# Minibinder design against 7,8-dihydroneopterin aldolase

The target was 7,8-dihydroneopterin aldolase from a candidate division Zixibacteria bacterium.

Target sequence: MSDDRIRIRQIRVFGHHGVFVDEKTHGQIFEVDVELSVNTRQAGISDALSDTVDYVEVYHIVEHIVSGPSCALMETLAERIAGEIVRVFPVLEAMIRIRKPQVRMPGPVGVIEVEIRRRKA

Starting binder: GLSLPEKKERAIDLMTEYFDAVDEGDDEDGPIIEETIKEFLEVVKDPKAQADSALANLAEGMKAHIKDYQEALAAQGGDAKKTAEALAKRR

Co-folded model of the target and the binder:
Amino acid sequence: MSDDRIRIRQIRVFGHHGVFVDEKTHGQIFEVDVELSVNTRQAGISDALSDTVDYVEVYHIVEHIVSGPSCALMETLAERIAGEIVRVFPVLEAMIRIRKPQVRMPGPVGVIEVEIRRRKA
Amino acid sequence: GLSLPEKKERAIDLMTEYFDAVDEGDDEDGPIIEETIKEFLEVVKDPKAQADSALANLAEGMKAHIKDYQEALAAQGGDAKKTAEALAKRR
């Protein structure tokens, strides 16, 4: 059993996701957190990149998906990111958080955030 | 110059500063907004920025935001608070 985690926090990428026309046409910044449940013991012993999840590759997956084709919901965006990560990497689980820091709300709001967790099938 | 990662960071920081000032609706922020727009356009006109798809996408979207702001500001006679309110009502 492993409680080891690899975290990449506050990945900032511009994208066109949202239900409103302005969100689709003009876009906004999205913030993404990734937390990977993965056993890191072998990599810690071998000191070999091939024995761990390369977080540069994780960053590129997030950047590609968020800057890619538009979807309406942050839930859908998170599902795409989590799905690709668990498919590509030998992780037990991926946790994805997505925020829209510039979203316009009818009143003052600190942050809007969606969080999902997906286990490898 | 800036490296590509530094350009991405600077462009995002400038975009964030721009939105914060526009949404605040303070008439005294006009010079800050103008300087932020100028610097943003300078960062993203570099061929390295244009060649990176994520940064090019950001630049295109930000230019659309800037155009809408300038049009709204003109329509509201330069009133920053009315401009912020008008932009907040858009869909």

All structures and effects on binding described here were computed, not measured in an experiment.

## 1. I12->M/N57->K

I12->M/N57->K likely made the binder neither tighter nor looser than the starting design, which remained the reference. In binder helix 1, M12 kept the isoleucine's contacts with target R12 and I29 and also reached V13. In helix 4, position 57 exchanged a hydrogen bond to target H16 for one to the backbone of target S67, against which the lysine also lay. The longer side chains found new partners without an apparent net gain.

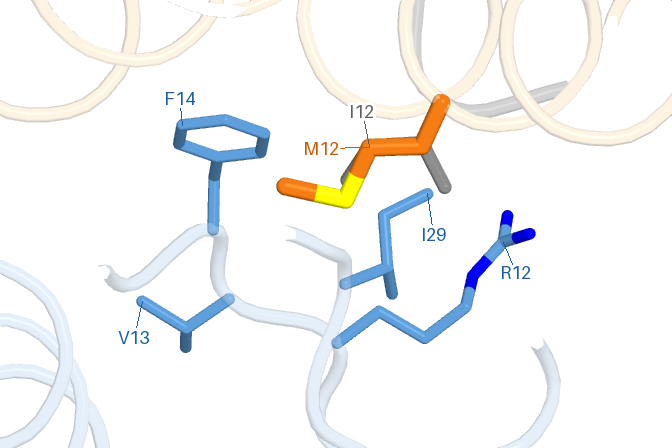
I12->M near target R12, V13, F14 and I29, with the old side chain in gray, the new one in orange and target residues in blue. Here and below, any dashes link polar atoms that lie close in one sampled model; the text goes by what most predictions agree on, which may be fewer bonds.

## 2. L58->I/D68->E

For binding the target, L58->I/D68->E was predicted to be inferior to the reference and was dropped. Both mutations lay in helix 4. I58 still met target F14, but E68 had no lasting contact, whereas D68 had rested against target H26 and hydrogen-bonded to it. Binder M15 also lost target I29. Moving the carboxylate away from target D22 evidently did not compensate. The cost could have come from the lost H26 bond, the branching of isoleucine near the backbone, or both.

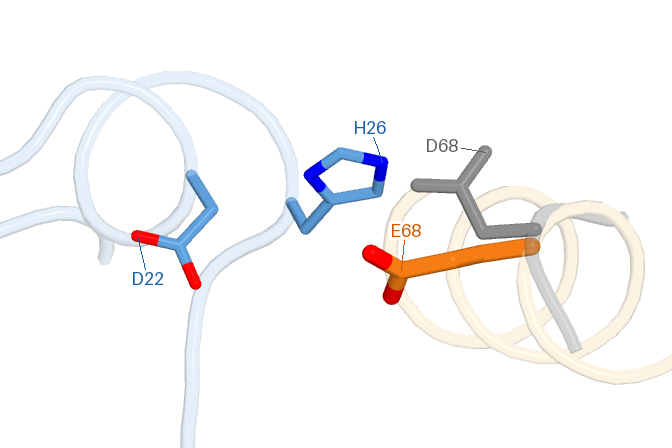
D68->E with target D22 and H26.

## 3. I12->V

According to the model, I12->V likely had no effect on binding, and the reference was unchanged. Valine reached target R12 and I29 just as isoleucine had. With methionine also accommodated earlier, this helix 1 site seemed to accept hydrophobic side chains of several lengths.

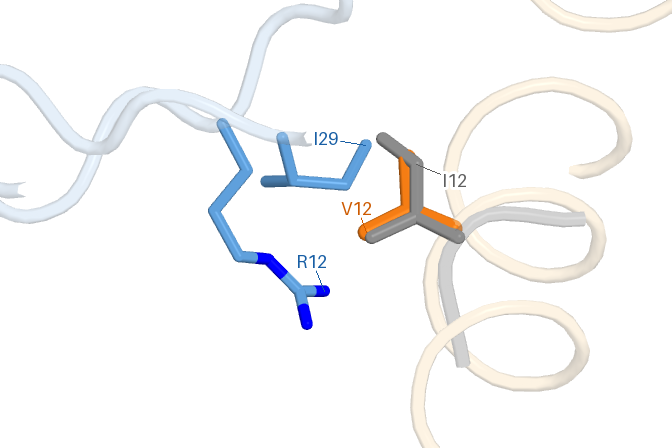
I12->V with target R12 and I29.

## 4. L58->M

In silico, L58->M looked like an upgrade, and it became the reference. Both residues lay against target F14, and binder M15 lost its contact with target I29, so the contacts alone did not explain the gain. The flexible, unbranched methionine may have fitted the aromatic ring better than leucine did.

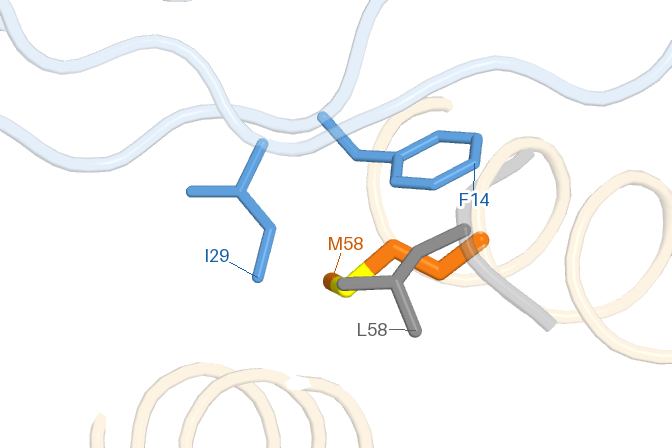
L58->M with target F14 and I29.

## 5. H65->Q

H65->Q likely made the binder much looser than the reference and was discarded. From helix 4, H65 had leaned on target H26 and hydrogen-bonded to the backbone of both H26 and G27. Glutamine kept the packing and the G27 bond but lost the bond to H26. The size of the penalty suggested that the flat, rigid ring mattered as well as its polar atoms.

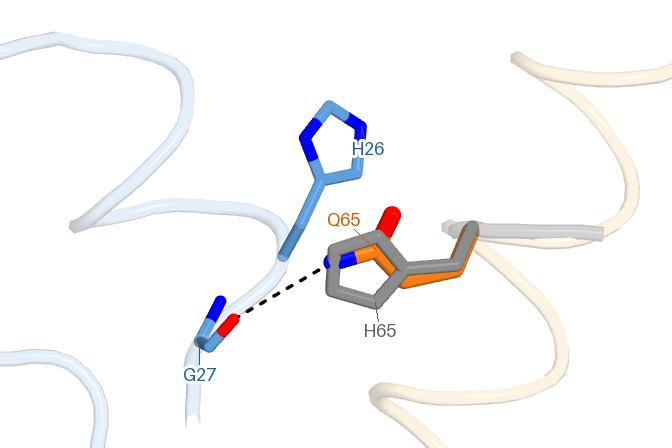
H65->Q with target H26 and G27.

## 6. A64->S

A64->S presumably left the binder inferior to the reference at binding the target, so it was not kept. The alanine in helix 4 had sat against target H26, which serine only grazed, and neighboring binder H65 lost its bond to the target G27 backbone. A small polar group was probably a poorer partner for the H26 ring than a nonpolar one.

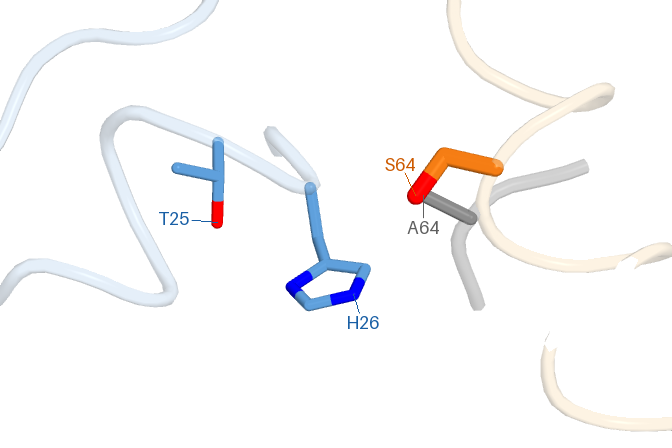
A64->S with target T25 and H26.

## 7. M15->A

The model indicated that M15->A likely enhanced binding, and this variant became the reference. M15, in helix 1, had covered part of target F14, while alanine only brushed target I29. Binder F19 and M62 now both reached F14, and the backbone of binder N57 hydrogen-bonded to target H16. Removing bulk may have let the surrounding residues close around F14. The gain came even though binder A64 loosened from target H26 and H65 lost its bond to target G27.

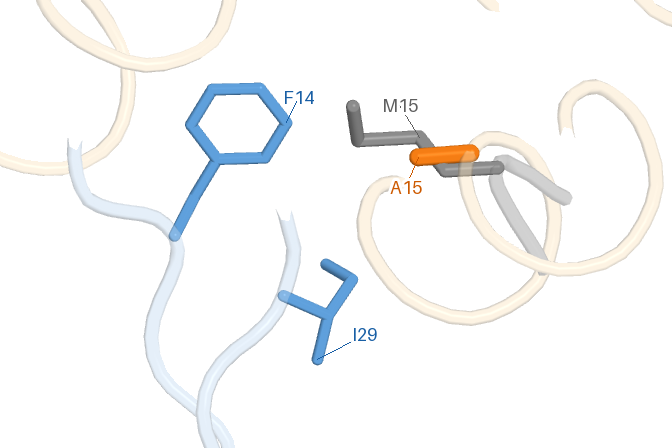
M15->A with target F14 and I29.

## 8. D20->N/A64->L

Checked computationally, D20->N/A64->L looked like an improvement, and both mutations were carried forward. In helix 1, N20 gave up the aspartate's hydrogen bond to target Q102 and found no regular partner. L64 settled against target H26, where alanine had only skimmed T25 and H26. Binder H65 regained its bond to target G27, and N57 traded its backbone bond with target H16 for a bond to the target F14 backbone. Better nonpolar coverage of H26 would fit the serine result, but neither mutation was tested alone.

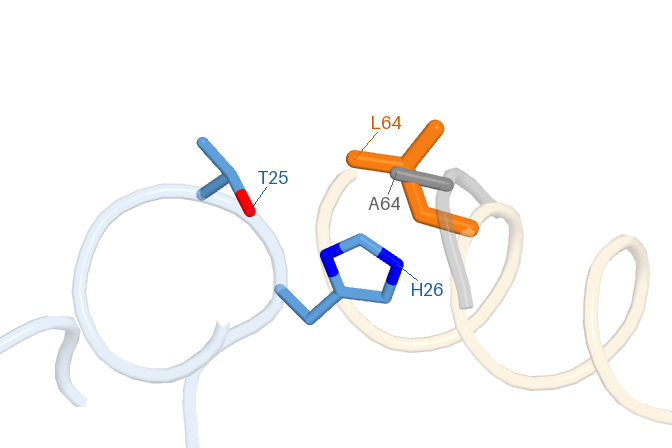
A64->L with target T25 and H26.

## 9. R90->L/R91->S

R90->L/R91->S likely bound neither more tightly nor more loosely than the reference, which stayed in place. Position 90, in helix 5, was only marginally in contact with target D22 as either residue. The terminal R91 had lain against target D22 and R104, whereas serine barely reached those two and F20. Lost packing may have been offset by relief of the repulsion between the two arginines, or the tail may simply have contributed little.

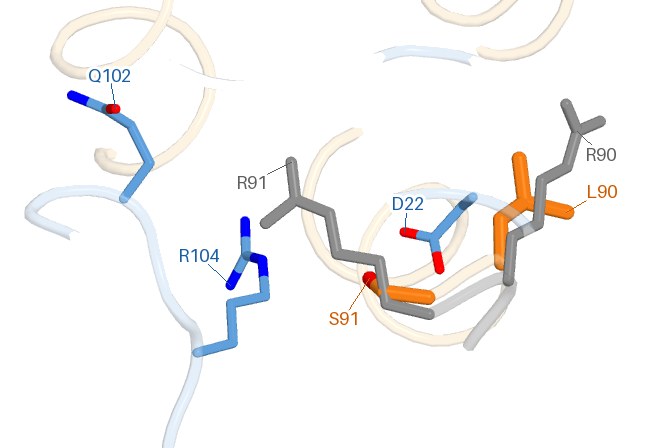
R90->L/R91->S with target D22, Q102 and R104.

## 10. A54->L

As a binder of the target, the A54->L variant was predicted to be far inferior to the reference and was rejected. Leucine still met target E63 from helix 4, but binder I12 lost target I29, N57 lost its bond to the target F14 backbone, and D52 moved away from the like-charged E63. These scattered changes suggested that the larger side chain had wedged the binder off a closely fitting surface.

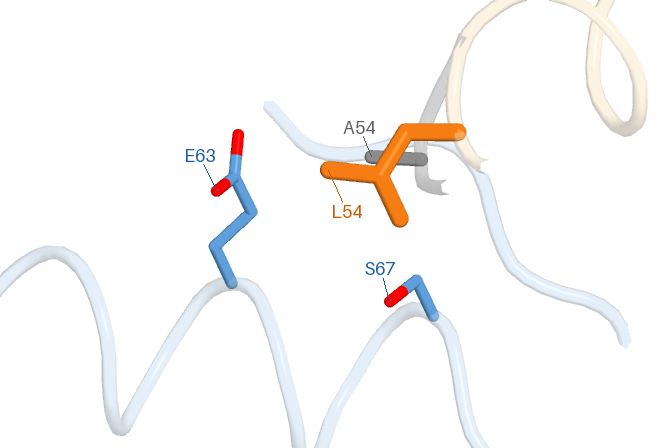
A54->L with target E63 and S67.

## 11. M58->V

By the model's account, M58->V likely diminished binding sharply, and M58 was retained. Methionine had rested on target F14, but the valine variant could not be placed on the target with confidence, so its contacts were unknown. Valine is short, branched at the beta carbon and less suited to helices. A need for reach and flexibility here would fit methionine's advantage over leucine and the setback in the isoleucine-containing variant.

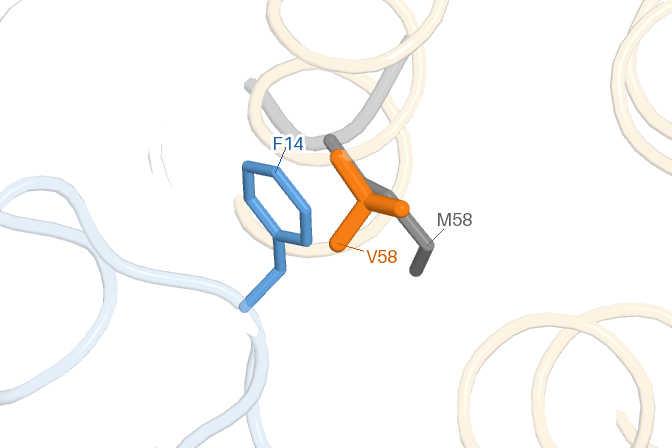
M58->V, laid onto the earlier design's pose, with target F14.

## 12. H65->F

In silico, H65->F looked like a downgrade and was set aside. Phenylalanine preserved the packing on target H26, but its side chain could not hydrogen-bond to the target G27 backbone. Binder N57 also lost its bond to target F14. New contacts from binder F19 to target Q28 and from D68 to H26 did not make up the difference. Since glutamine had offered polarity without a ring, and phenylalanine a ring without polarity, the site appeared to want both.

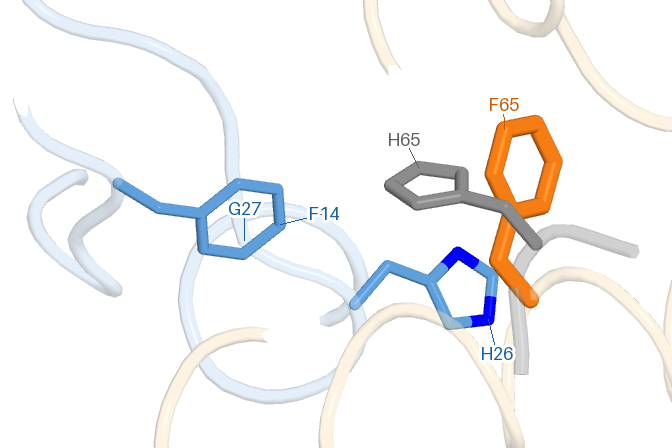
H65->F with target F14, H26 and G27.

## 13. A15->L/N57->L

A15->L/N57->L likely made the binder far looser than the reference, and neither mutation was kept. No reliable bound arrangement emerged. Leucine restored bulk at position 15, where trimming methionine had helped, and at 57 it removed the amide of a residue that had hydrogen-bonded to target H16 and the F14 backbone. Either change could have been responsible.

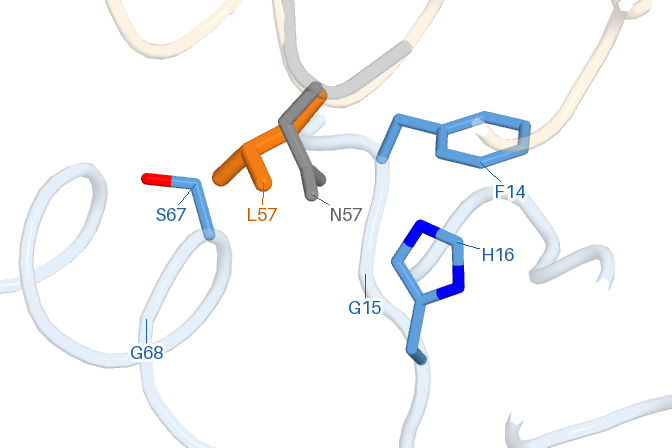
N57->L, laid onto the earlier design's pose, with target F14, G15, H16, S67 and G68.

## 14. D23->E

D23->E presumably left target binding on par with the reference and was not adopted. The longer acid in helix 1 lay against target R104, which aspartate had scarcely reached. Despite the opposite charges, no salt bridge appeared, and the added contact seemed to be worth little.

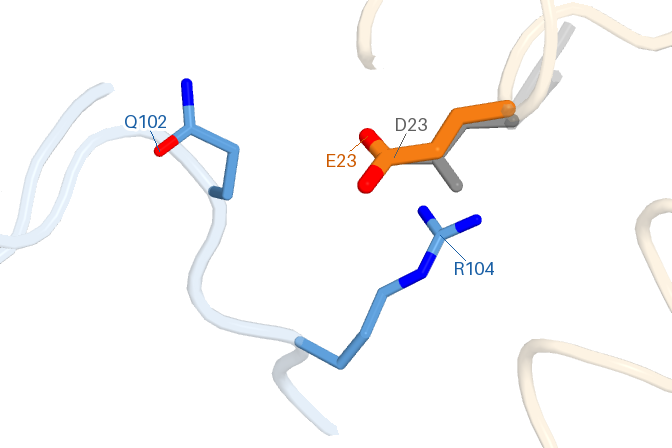
D23->E with target Q102 and R104.

## 15. N57->K/A75->K

The model suggested that N57->K/A75->K had no effect on binding, so the reference stood. Position 75, farther along helix 4, had no persistent target contact before or after. K57 lost the bond to the target F14 backbone and held target H16 through its own backbone, while binder H65 gained a bond to the target H26 backbone. Both variants carrying K57 had come out even, suggesting that asparagine was replaceable by at least one other polar residue.

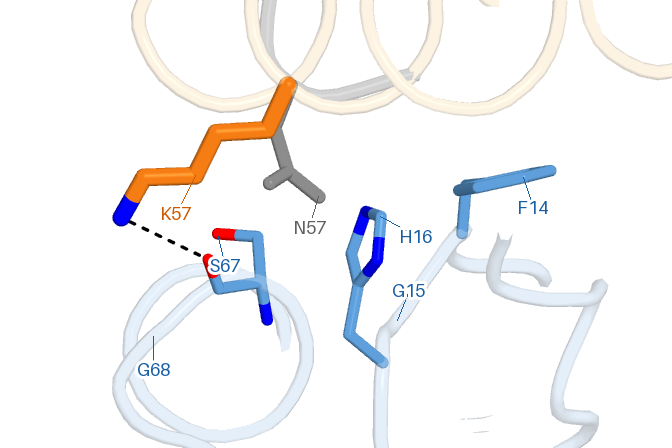
N57->K with target F14, G15, H16, S67 and G68.

## 16. G61->M

Evaluated computationally, G61->M looked like a severe downgrade and was discarded. The glycine in helix 4 had sat just within reach of target F14, H16, T25 and H26. Methionine pressed against F14, H16 and H26, and binder H65 gained a bond to the H26 backbone, but N57 lost its bonds to both F14 and H16. The added contacts probably reflected crowding where the helix needed to lie close to the target.

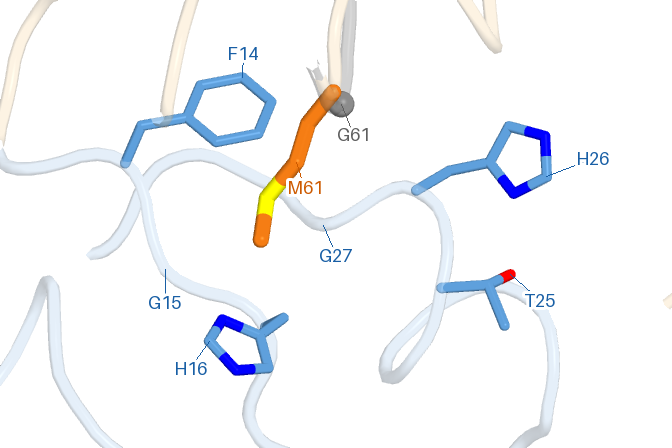
G61->M with target F14, G15, H16, T25, H26 and G27.

## 17. G61->A/A88->K

G61->A/A88->K likely made the binder looser than the reference and was not retained. In helix 5, K88 kept the alanine's contact with target R104 and added a hydrogen bond through its own backbone, though it brought another positive charge to that area. A61 met target F14, and as with methionine, binder N57 lost both bonds while H65 gained one to target H26. The repeated pattern suggested that even a methyl group at 61 shifted the helix, although a cost from K88 could not be excluded.

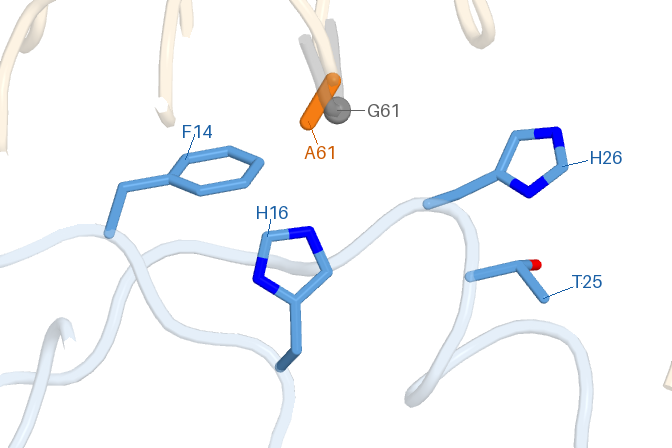
G61->A with target F14, H16, T25 and H26.

## What the predictions favor

The best design was variant 8, carrying M15->A/D20->N/L58->M/A64->L. Its interface was modelled with confidence, and it was predicted to bind far better than the starting design.

Final binder: GLSLPEKKERAIDLATEYFNAVDEGDDEDGPIIEETIKEFLEVVKDPKAQADSALANMAEGMKLHIKDYQEALAAQGGDAKKTAEALAKRR

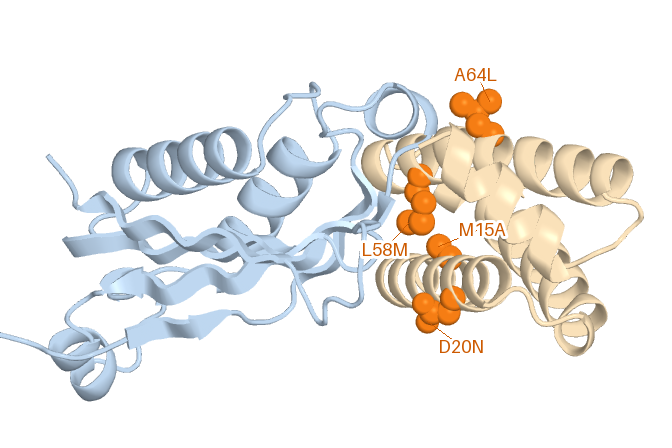
The final complex, with the target in pale blue, the binder in pale orange and side chains that differ from the start as orange spheres.

The predictions favored a close fit around target F14 and H26. Binder F19, M58 and M62 surrounded F14, with flexible methionine preferred at 58 and small alanine at 15. At H26, the preferred arrangement combined nonpolar L64, a hydrogen bond from D68, and H65, which offered both a ring and a bond to the target G27 backbone. Helix 4 fared best with alanine at 54, glycine at 61 and a polar residue at 57 beside target H16.

Binder K8 and D13 formed salt bridges with target E63 and R12, though neither was varied. Position 12 accepted several hydrophobic residues against target R12 and I29, and mutations at 23, 90 and 91, toward target D22 and R104, made little predicted difference. The changes to avoid were added bulk at 15, 54 or 61, beta-branching at 58, serine at 64, replacement of H65, and possibly lengthening of D68.